# Design review: a nanobody against a TusA family sulfurtransferase

The target is a TusA family sulfurtransferase from a Tissierellia bacterium, and the sequence used here may be one domain of that protein.

Target sequence: MMEVDVRGLSCPEPVMQVAAAIRSGAEEIVVLLSEAHSVANVKNYAIEHGYRVREATKGFDYLLTLEK

Starting nanobody (VHH): QVQLQESGGGLVQAGGSLRLSCAASGNTFDILRVGWYRQAPGKERELVASISISGSTYYADSVKGRFTISRDNAKNTVYLQMNSLKPEDTAVYYCAALVLQGGIVDSNREEAWSYWGQGTQVTVSS

Here is the predicted structure of the unmutated complex.
């Protein structure tokens, strides 16, 4: 299980870090993000790579749960 | 800083049940996962169960079907319901919290966990 915190990072860094976690073969990845456009980019990338995505908010941050 | 307080340990007969609680205080906003480790005398500490802020759970094979982890976000408290206890479950149980500020971690690794409680003894007698 992998946890990824990309809060405060700008495109393309959030997708790049999530891609690294996906390449590790993790079945579940939890991602913390601070920007809405990063959420969209990571979500699209994860779906393209066979993950189901659950989205939530926590305070001013976004939380994505990626599951195979 | 995060502080973790375990409770609910004790002596129980084999086949019995206990519920452990882990109350978190301090800067709990950044906690991504809470887990329970246990260490029996003469053995290495092992991850027993964990729960993420999204509700995703992990269980060691040795406890699957007997232990259930849950959380109450309003109370910042995580519970470990331990059913069908066996003498081999005898150990000190530690609550641990994973906090991440940037980067990537594998929560299966003991060094990924930033804060630890002092432990609560669970003793299962025959």
């Amino acid at each position: 299980m992998m946890e990824v915190d990309v809060r405060g990072l700008s495109c393309p860094e959030p997708v790049m870090q999530v891609a690294a976690a996906i390449r590790s073969g993790a079945e579940e990845i939890v991602v913390l993000l601070s920007e809405a456009h990063s959420v969209a980019n990571v979500k699209n990338y994860a779906i393209e790579h066979g993950y189901r995505v659950r989205e939530a908010t926590k305070g001013f941050d976004y939380l994505l749960t990626l599951e195979k | 800083q995060v502080q973790l307080q375990e409770s609910g340990g004790g002596l129980v007969q084999a086949g019995g049940s206990l519920r452990l609680s882990c109350a978190a205080s301090g800067n709990t906003f950044d906690i991504l996962r809470v887990g329970w480790y246990r260490q029996a005398p003469g053995k290495e500490r092992e991850l027993v169960a964990s729960i993420s802020i999204s509700g995703s759970t992990y269980y060691a094979d040795s406890v699957k079907g007997r232990f259930t982890i849950s959380r109450d976000n309003a109370k910042n408290t995580v519970y470990l319901q331990m059913n069908s206890l066996k003498p081999e479950d005898t150990a000190v149980y530690y609550c641990a919290a994973l906090v991440l500020q940037g980067g990537i971690v594998d929560s299966n690794r003991e060094e990924a966990w930033s804060y630890w409680g002092q432990g609560t003894q669970v003793t299962v007698s025959s």

The site centres on the target's N-terminal stretch, Met1 to Asp5. It extends over neighbouring strands bearing Glu28, Lys58, Leu63 and Thr65, and reaches a helix at Gln17. In the starting design, the binder's CDR3 pairs with the N-terminal stretch through backbone hydrogen bonds, while CDR1 and CDR2 cover the neighbouring strands. Numbering is sequential along each chain and follows no antibody scheme.

All structures and binding effects described here are computed, and none has been measured. Each step mutates the incumbent, meaning the best design so far, and is compared with it.

## Step 1: Q101Y

Q101Y is predicted to stabilize the complex, and the variant becomes the incumbent. In CDR3, Gln101 only grazes target Asp5, whereas tyrosine lightly reaches both Asp5 and Arg7. Binder Ser56 also gains a hydrogen bond to target Glu67. The larger ring may cover the rim of the site a little better, though such light contacts leave the cause uncertain.

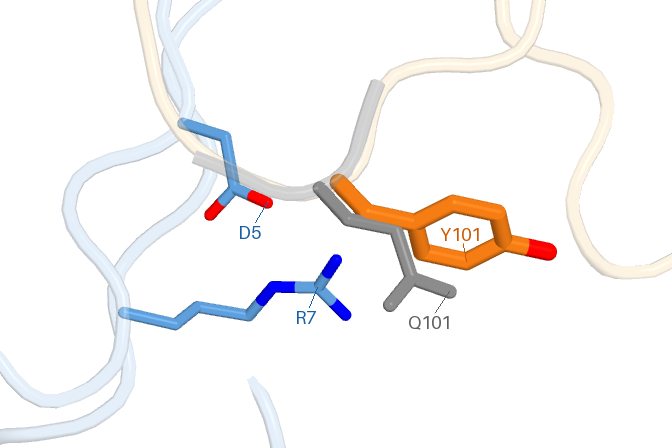
Q101Y beside target Asp5 and Arg7, with the old side chain in gray, the new one in orange and target residues in blue. These views use one predicted model apiece and draw its polar contacts as dashes; the text goes by what most predictions agree on, which may be fewer bonds.

## Step 2: G103Q

G103Q is expected to make a far looser binder than the incumbent, so glycine stays. The backbone of Gly103, in CDR3, hydrogen bonds to the backbone of target Asp5. With glutamine, the binder cannot be placed reliably on the target. This pairing may depend on a close approach or a backbone shape that suits glycine.

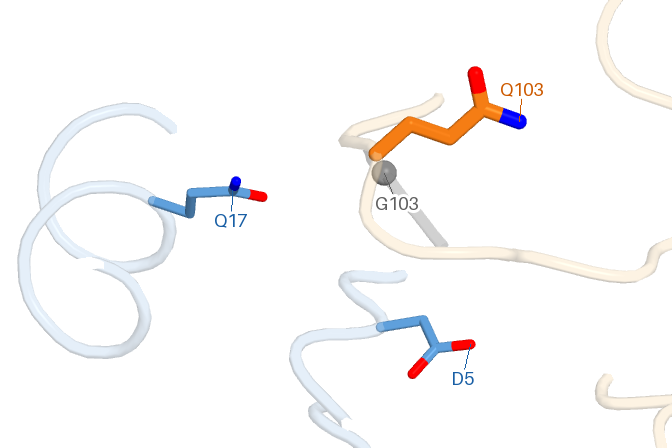
G103Q with target Asp5 and Gln17.

## Step 3: S56A

Predicted binding after S56A is about the same, and the mutation is not kept. Ser56 in CDR2 hydrogen bonds to target Glu28 and Glu67, while alanine merely brushes target Glu28, Arg54 and Thr65. Binder Arg33 loses its salt bridge to Glu28, and the backbone of binder Ser54 gains a hydrogen bond to Arg54. Either these changes offset each other or the serine hydroxyl is worth little.

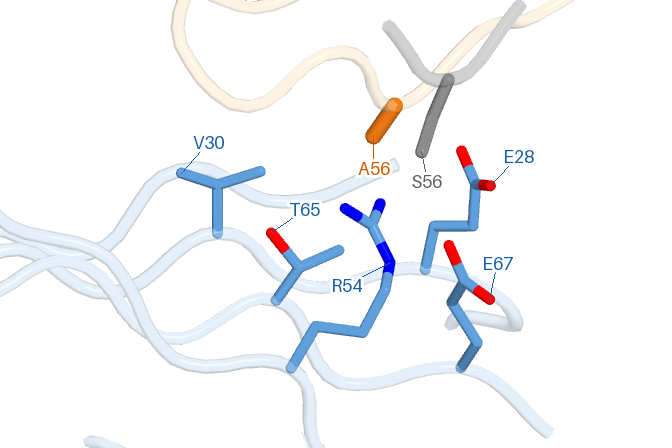
S56A among target Glu28, Val30, Arg54, Thr65 and Glu67.

## Step 4: L98K

L98K greatly destabilizes the modelled complex, and the incumbent stands. Leu98 in CDR3 rests against target Glu3, and the lysine variant yields no trustworthy bound arrangement. A lysine beside a glutamate can form a salt bridge, but binder Arg33 already pairs with Glu3. Another positive charge may crowd that pair while sacrificing the leucine's nonpolar packing.

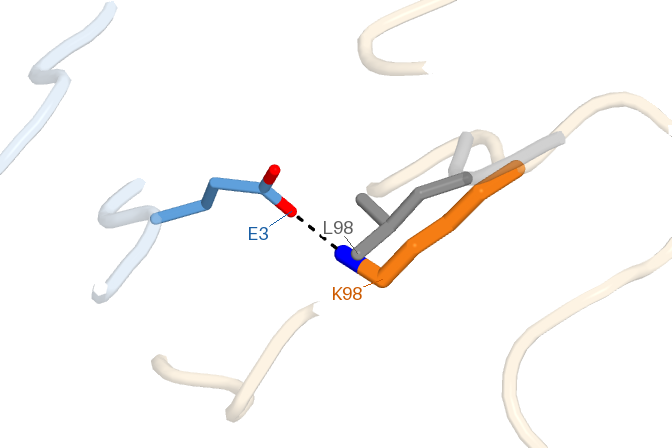
L98K next to target Glu3.

## Step 5: N108Q

N108Q is predicted to make the binder neither tighter nor looser, so Asn108 stays. At this CDR3 position, both asparagine and glutamine only skim target Met1. Lengthening the side chain by a methylene group preserves the amide chemistry and finds no new partner.

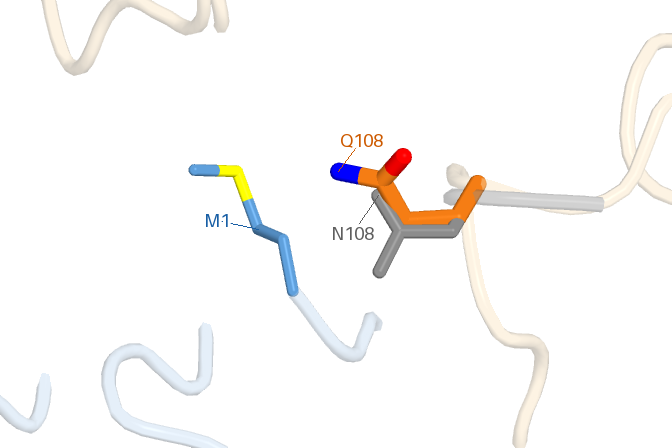
N108Q next to target Met1.

## Step 6: S56G

Computed binding after S56G is much stronger, and this variant becomes the incumbent. Glycine gives up the serine's hydrogen bonds to target Glu28 and Glu67, retaining only a faint contact with Glu28. Elsewhere in CDR2, Ser52 gains a hydrogen bond to Glu28, and the Ser54 backbone gains one to target Arg54.

The Arg54 bond also appears with alanine, which brings no improvement, so it is unlikely to explain the gain alone. Removing the side chain entirely may let the loop settle in a way that neither serine nor alanine allows.

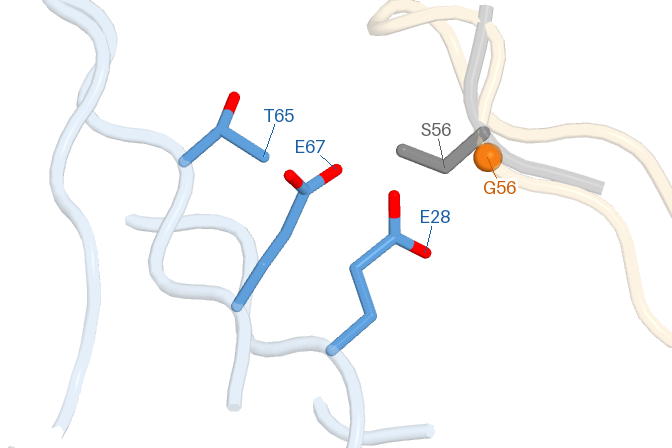
S56G with target Glu28, Thr65 and Glu67.

## Step 7: D30A

D30A is predicted to destabilize the complex and is dropped. Asp30 in CDR1 makes a glancing contact with target Lys58, while alanine has no lasting contact with the target. Opposite charges attract without close packing, which may be why this peripheral aspartate matters.

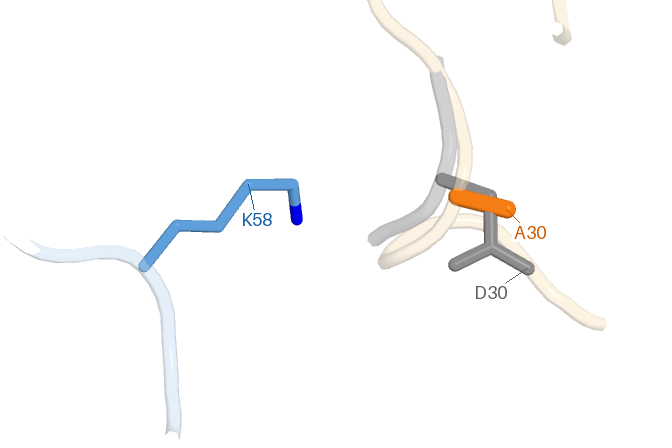
D30A near target Lys58.

## Step 8: L32N

L32N is expected to make a far looser binder, and the incumbent keeps its leucine. Binder Leu32, in CDR1, sits against target Glu3 and the target's own Leu32. Asparagine touches these and target Lys58 only lightly. Binder Ser52 loses its hydrogen bond to target Glu28, although binder Val105 gains packing against Glu3. In this background, the polar side chain seems to fit less snugly and may unsettle CDR2.

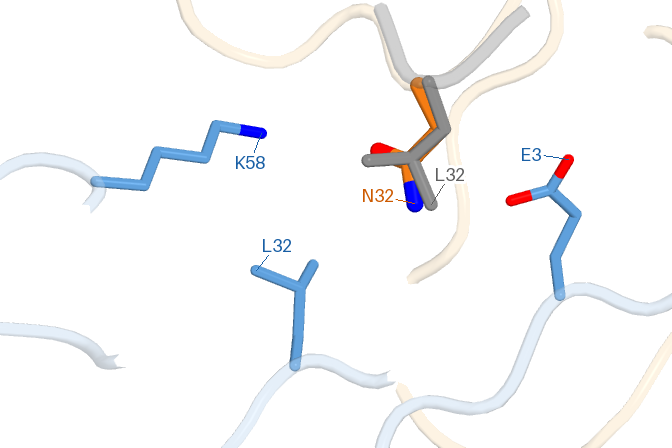
Binder mutation L32N with target Glu3, Leu32 and Lys58.

## Step 9: E111S

Modelled binding after E111S is essentially the same, and the incumbent is retained. Neither glutamate nor serine at this CDR3 position holds a contact with the target, so removing the charge appears to matter little.

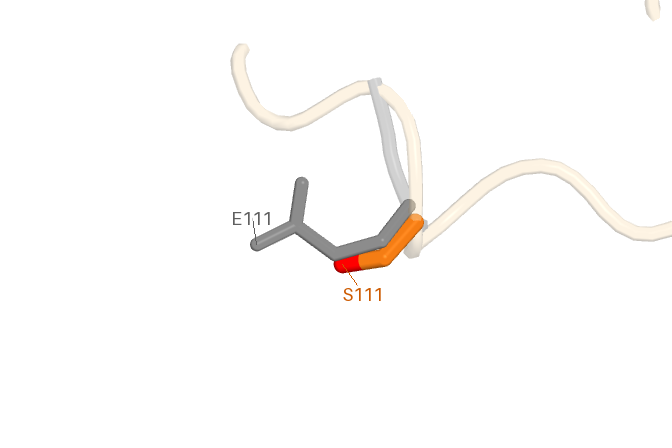
E111S, with no target residue close enough to be drawn.

## Step 10: Y58R

Y58R destabilizes the predicted complex, so Tyr58 stays in CDR2. Both side chains lie against target Met1, and the variant even adds a hydrogen bond from binder Ser107 to target Glu3. The contacts therefore do not explain the loss. An aromatic ring may simply be a better partner for methionine than a flexible, charged arginine.

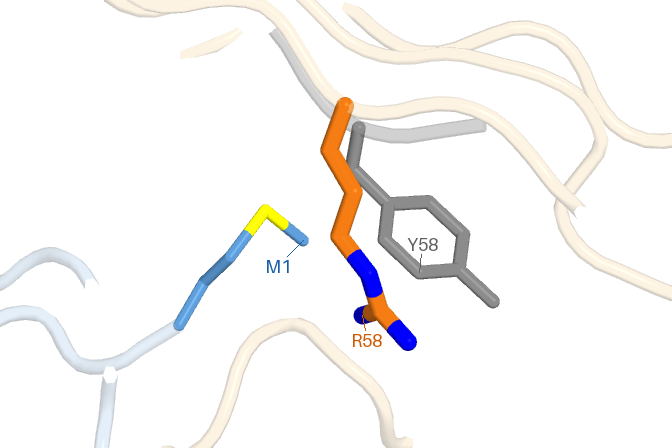
Y58R beside target Met1.

## Step 11: T28V, L32N, S107A and N108S

Together, T28V, L32N, S107A and N108S are predicted to make a tighter binder, and all four pass into the new incumbent. In CDR1, position 28 has no persistent target contact before or after. Asn32 keeps the leucine's packing against target Glu3 but loses that against target Leu32.

In CDR3, Ala107 retains the backbone pairing and packing with target Met1, giving up the serine's side-chain hydrogen bond. Ser108 touches Met1 more lightly than Asn108, which lies against it in the outgoing incumbent. Binder Val105 gains packing against target Glu3.

No single mutation can take the credit, and the contacts do not account for the gain. Because L32N alone is strongly unfavorable, its effect appears to depend on the accompanying changes.

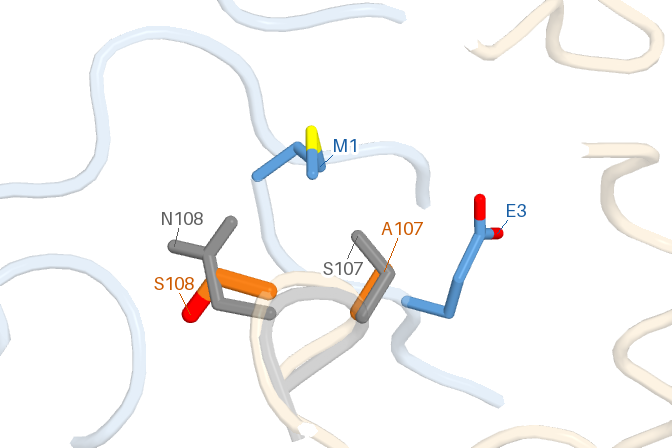
S107A and N108S with target Met1 and Glu3.

## Step 12: I104T

Predicted binding after I104T is much weaker, and isoleucine stays. Ile104 in CDR3 spans target Val4 on the strand and Gln17 on the helix. Threonine keeps only the Val4 contact, and binder Leu100 loses its own packing against Val4. The smaller, more polar side chain probably underfills the space between strand and helix, loosening the nearby loop.

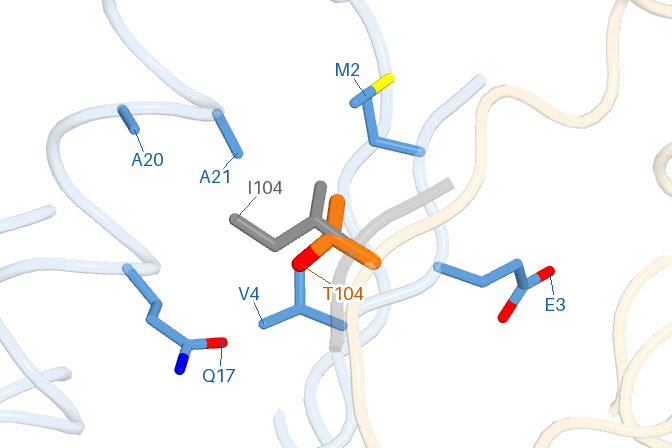
I104T among target Met2, Glu3, Val4, Gln17, Ala20 and Ala21.

## Step 13: E111S

E111S, now made in the updated incumbent, leaves the computed stability of the complex about unchanged and is not adopted. Again, neither residue engages the target in a sustained way. The agreement across two backgrounds suggests that this glutamate contributes little to the interface.

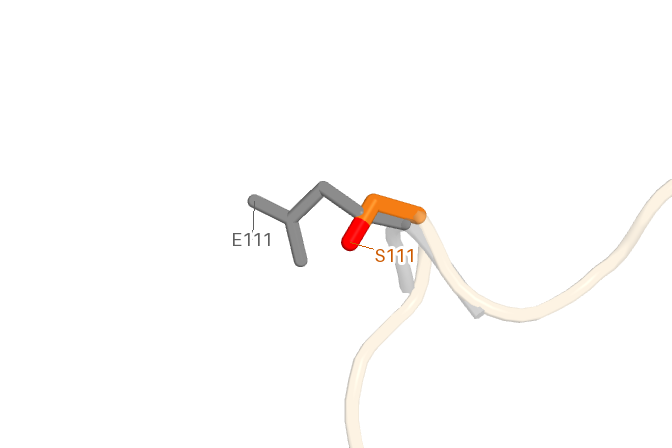
E111S, with no target residue near enough to appear.

## Step 14: V28T, G56S, A107S and S108L

The combination of V28T, G56S, A107S and S108L is expected to make a far looser binder and is discarded. Position 28 still lacks a stable target contact, and Leu108 only grazes target Met1, as serine does. Ser56 regains its hydrogen bond to target Glu28. Ser107 keeps the backbone pairing with Met1 but trades alanine's packing for a hydrogen bond to the Met1 backbone.

Restoring hydrogen bonds thus does not ensure a better design. Losing Gly56 is a plausible cause, given step 6. The variant also puts Asn32 back with Thr28 and Ser107, as in step 8, and these effects cannot be separated.

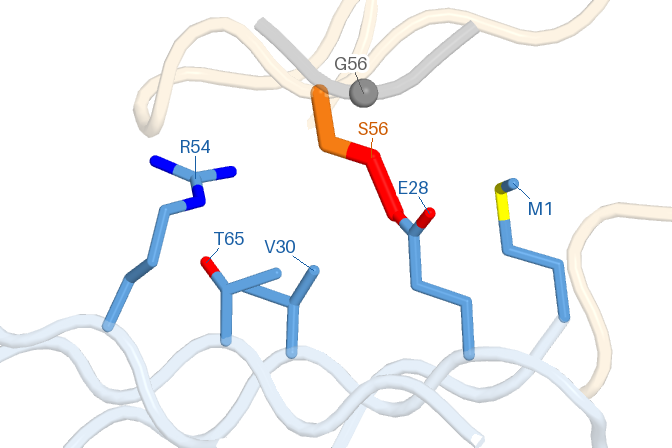
G56S with target Met1, Glu28, Val30, Arg54 and Thr65.

## Step 15: G102S, I104V, D106S and A107S

Binding after G102S, I104V, D106S and A107S is predicted to be much weaker, and the incumbent stands. All four lie in the part of CDR3 that follows the target's N-terminal stretch. In the incumbent, the Gly102 backbone bonds to target Asp5, Ile104 meets target Val4 and Gln17, Asp106 leans on target Met2, and Ala107 pairs with target Met1.

The variant has no dependable placement, so its contacts are unknown. Restricting a glycine position while trimming nearby side chains may disrupt the pairing, but no one mutation can be blamed.

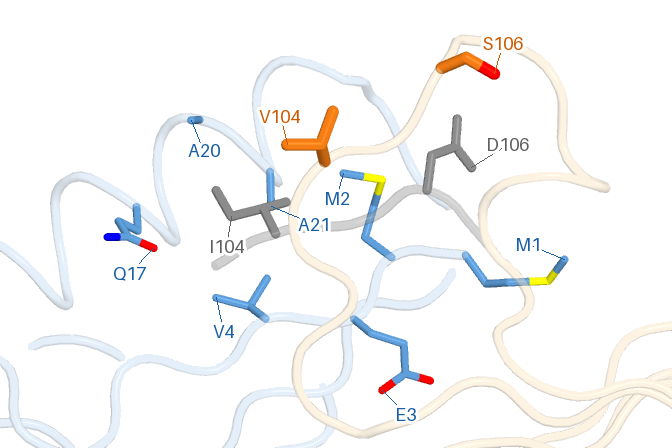
I104V and D106S, laid onto the earlier design's pose, with target Met1 to Val4, Gln17, Ala20 and Ala21.

## Step 16: S50H, S52N, A107Q and S108Y

S50H, S52N, A107Q and S108Y together strongly destabilize the modelled complex, and none is kept. In the incumbent's CDR2, Ser50 brushes target Met1, and Ser52 now only skims target Glu3, Glu28 and Val30. In CDR3, Ala107 holds Met1 and Ser108 lightly touches it. The variant's binding geometry is too uncertain to interpret. Every replacement is larger, so crowding around the target's N-terminus is a reasonable inference.

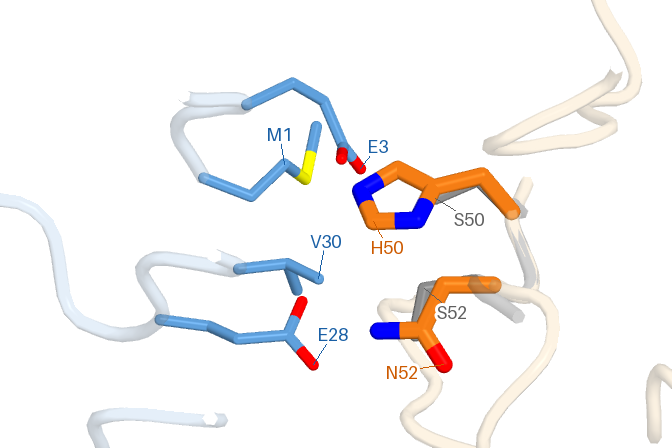
S52N and S50H, laid onto the earlier design's pose, with target Met1, Glu3, Glu28 and Val30.

## The resulting design

The best design is the one from step 11, carrying T28V, L32N, S56G, Q101Y, S107A and N108S. It is predicted to bind far better than the starting nanobody, and its interface is modelled with confidence.

Final sequence: QVQLQESGGGLVQAGGSLRLSCAASGNVFDINRVGWYRQAPGKERELVASISISGGTYYADSVKGRFTISRDNAKNTVYLQMNSLKPEDTAVYYCAALVLYGGIVDASREEAWSYWGQGTQVTVSS

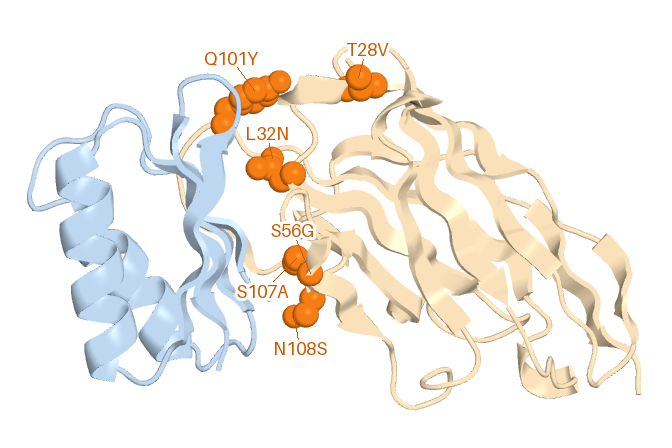
The whole final complex, with the target in pale blue, the binder in pale orange and side chains that differ from the start as orange spheres.

## What this target wants from a binder

The predictions favor a CDR3 that pairs with the target's N-terminal backbone, joining binder Gly103, Val105 and Ala107 to target Asp5, Glu3 and Met1 respectively. They favor glycine at 103, a bulky nonpolar residue at 104 that reaches target Val4 and Gln17, leucine over lysine at 98, and tyrosine over glutamine at 101. Binder Leu100, Gly102 and Asp106 also line this stretch, though none is tested alone.

In CDR2, the predictions favor glycine at 56 and aromatic Tyr58 against target Met1. In CDR1, they favor acidic Asp30 near target Lys58. Several unmutated binder residues complete the interface: Arg33 forms salt bridges with target Glu3 and Glu28, Phe29 and Ile53 rest against target Lys58, and Ser54 bonds to target Thr65. Asn32 fares well only alongside Val28, Ala107 and Ser108, so these are best carried as a set.

The changes to avoid, as modelled, are positive charge at 98 or 58, a smaller polar residue at 104, several substitutions at once between 102 and 107, and combined bulk around target Met1. Close fit and intact backbone pairing appear to count for more here than added side-chain hydrogen bonds.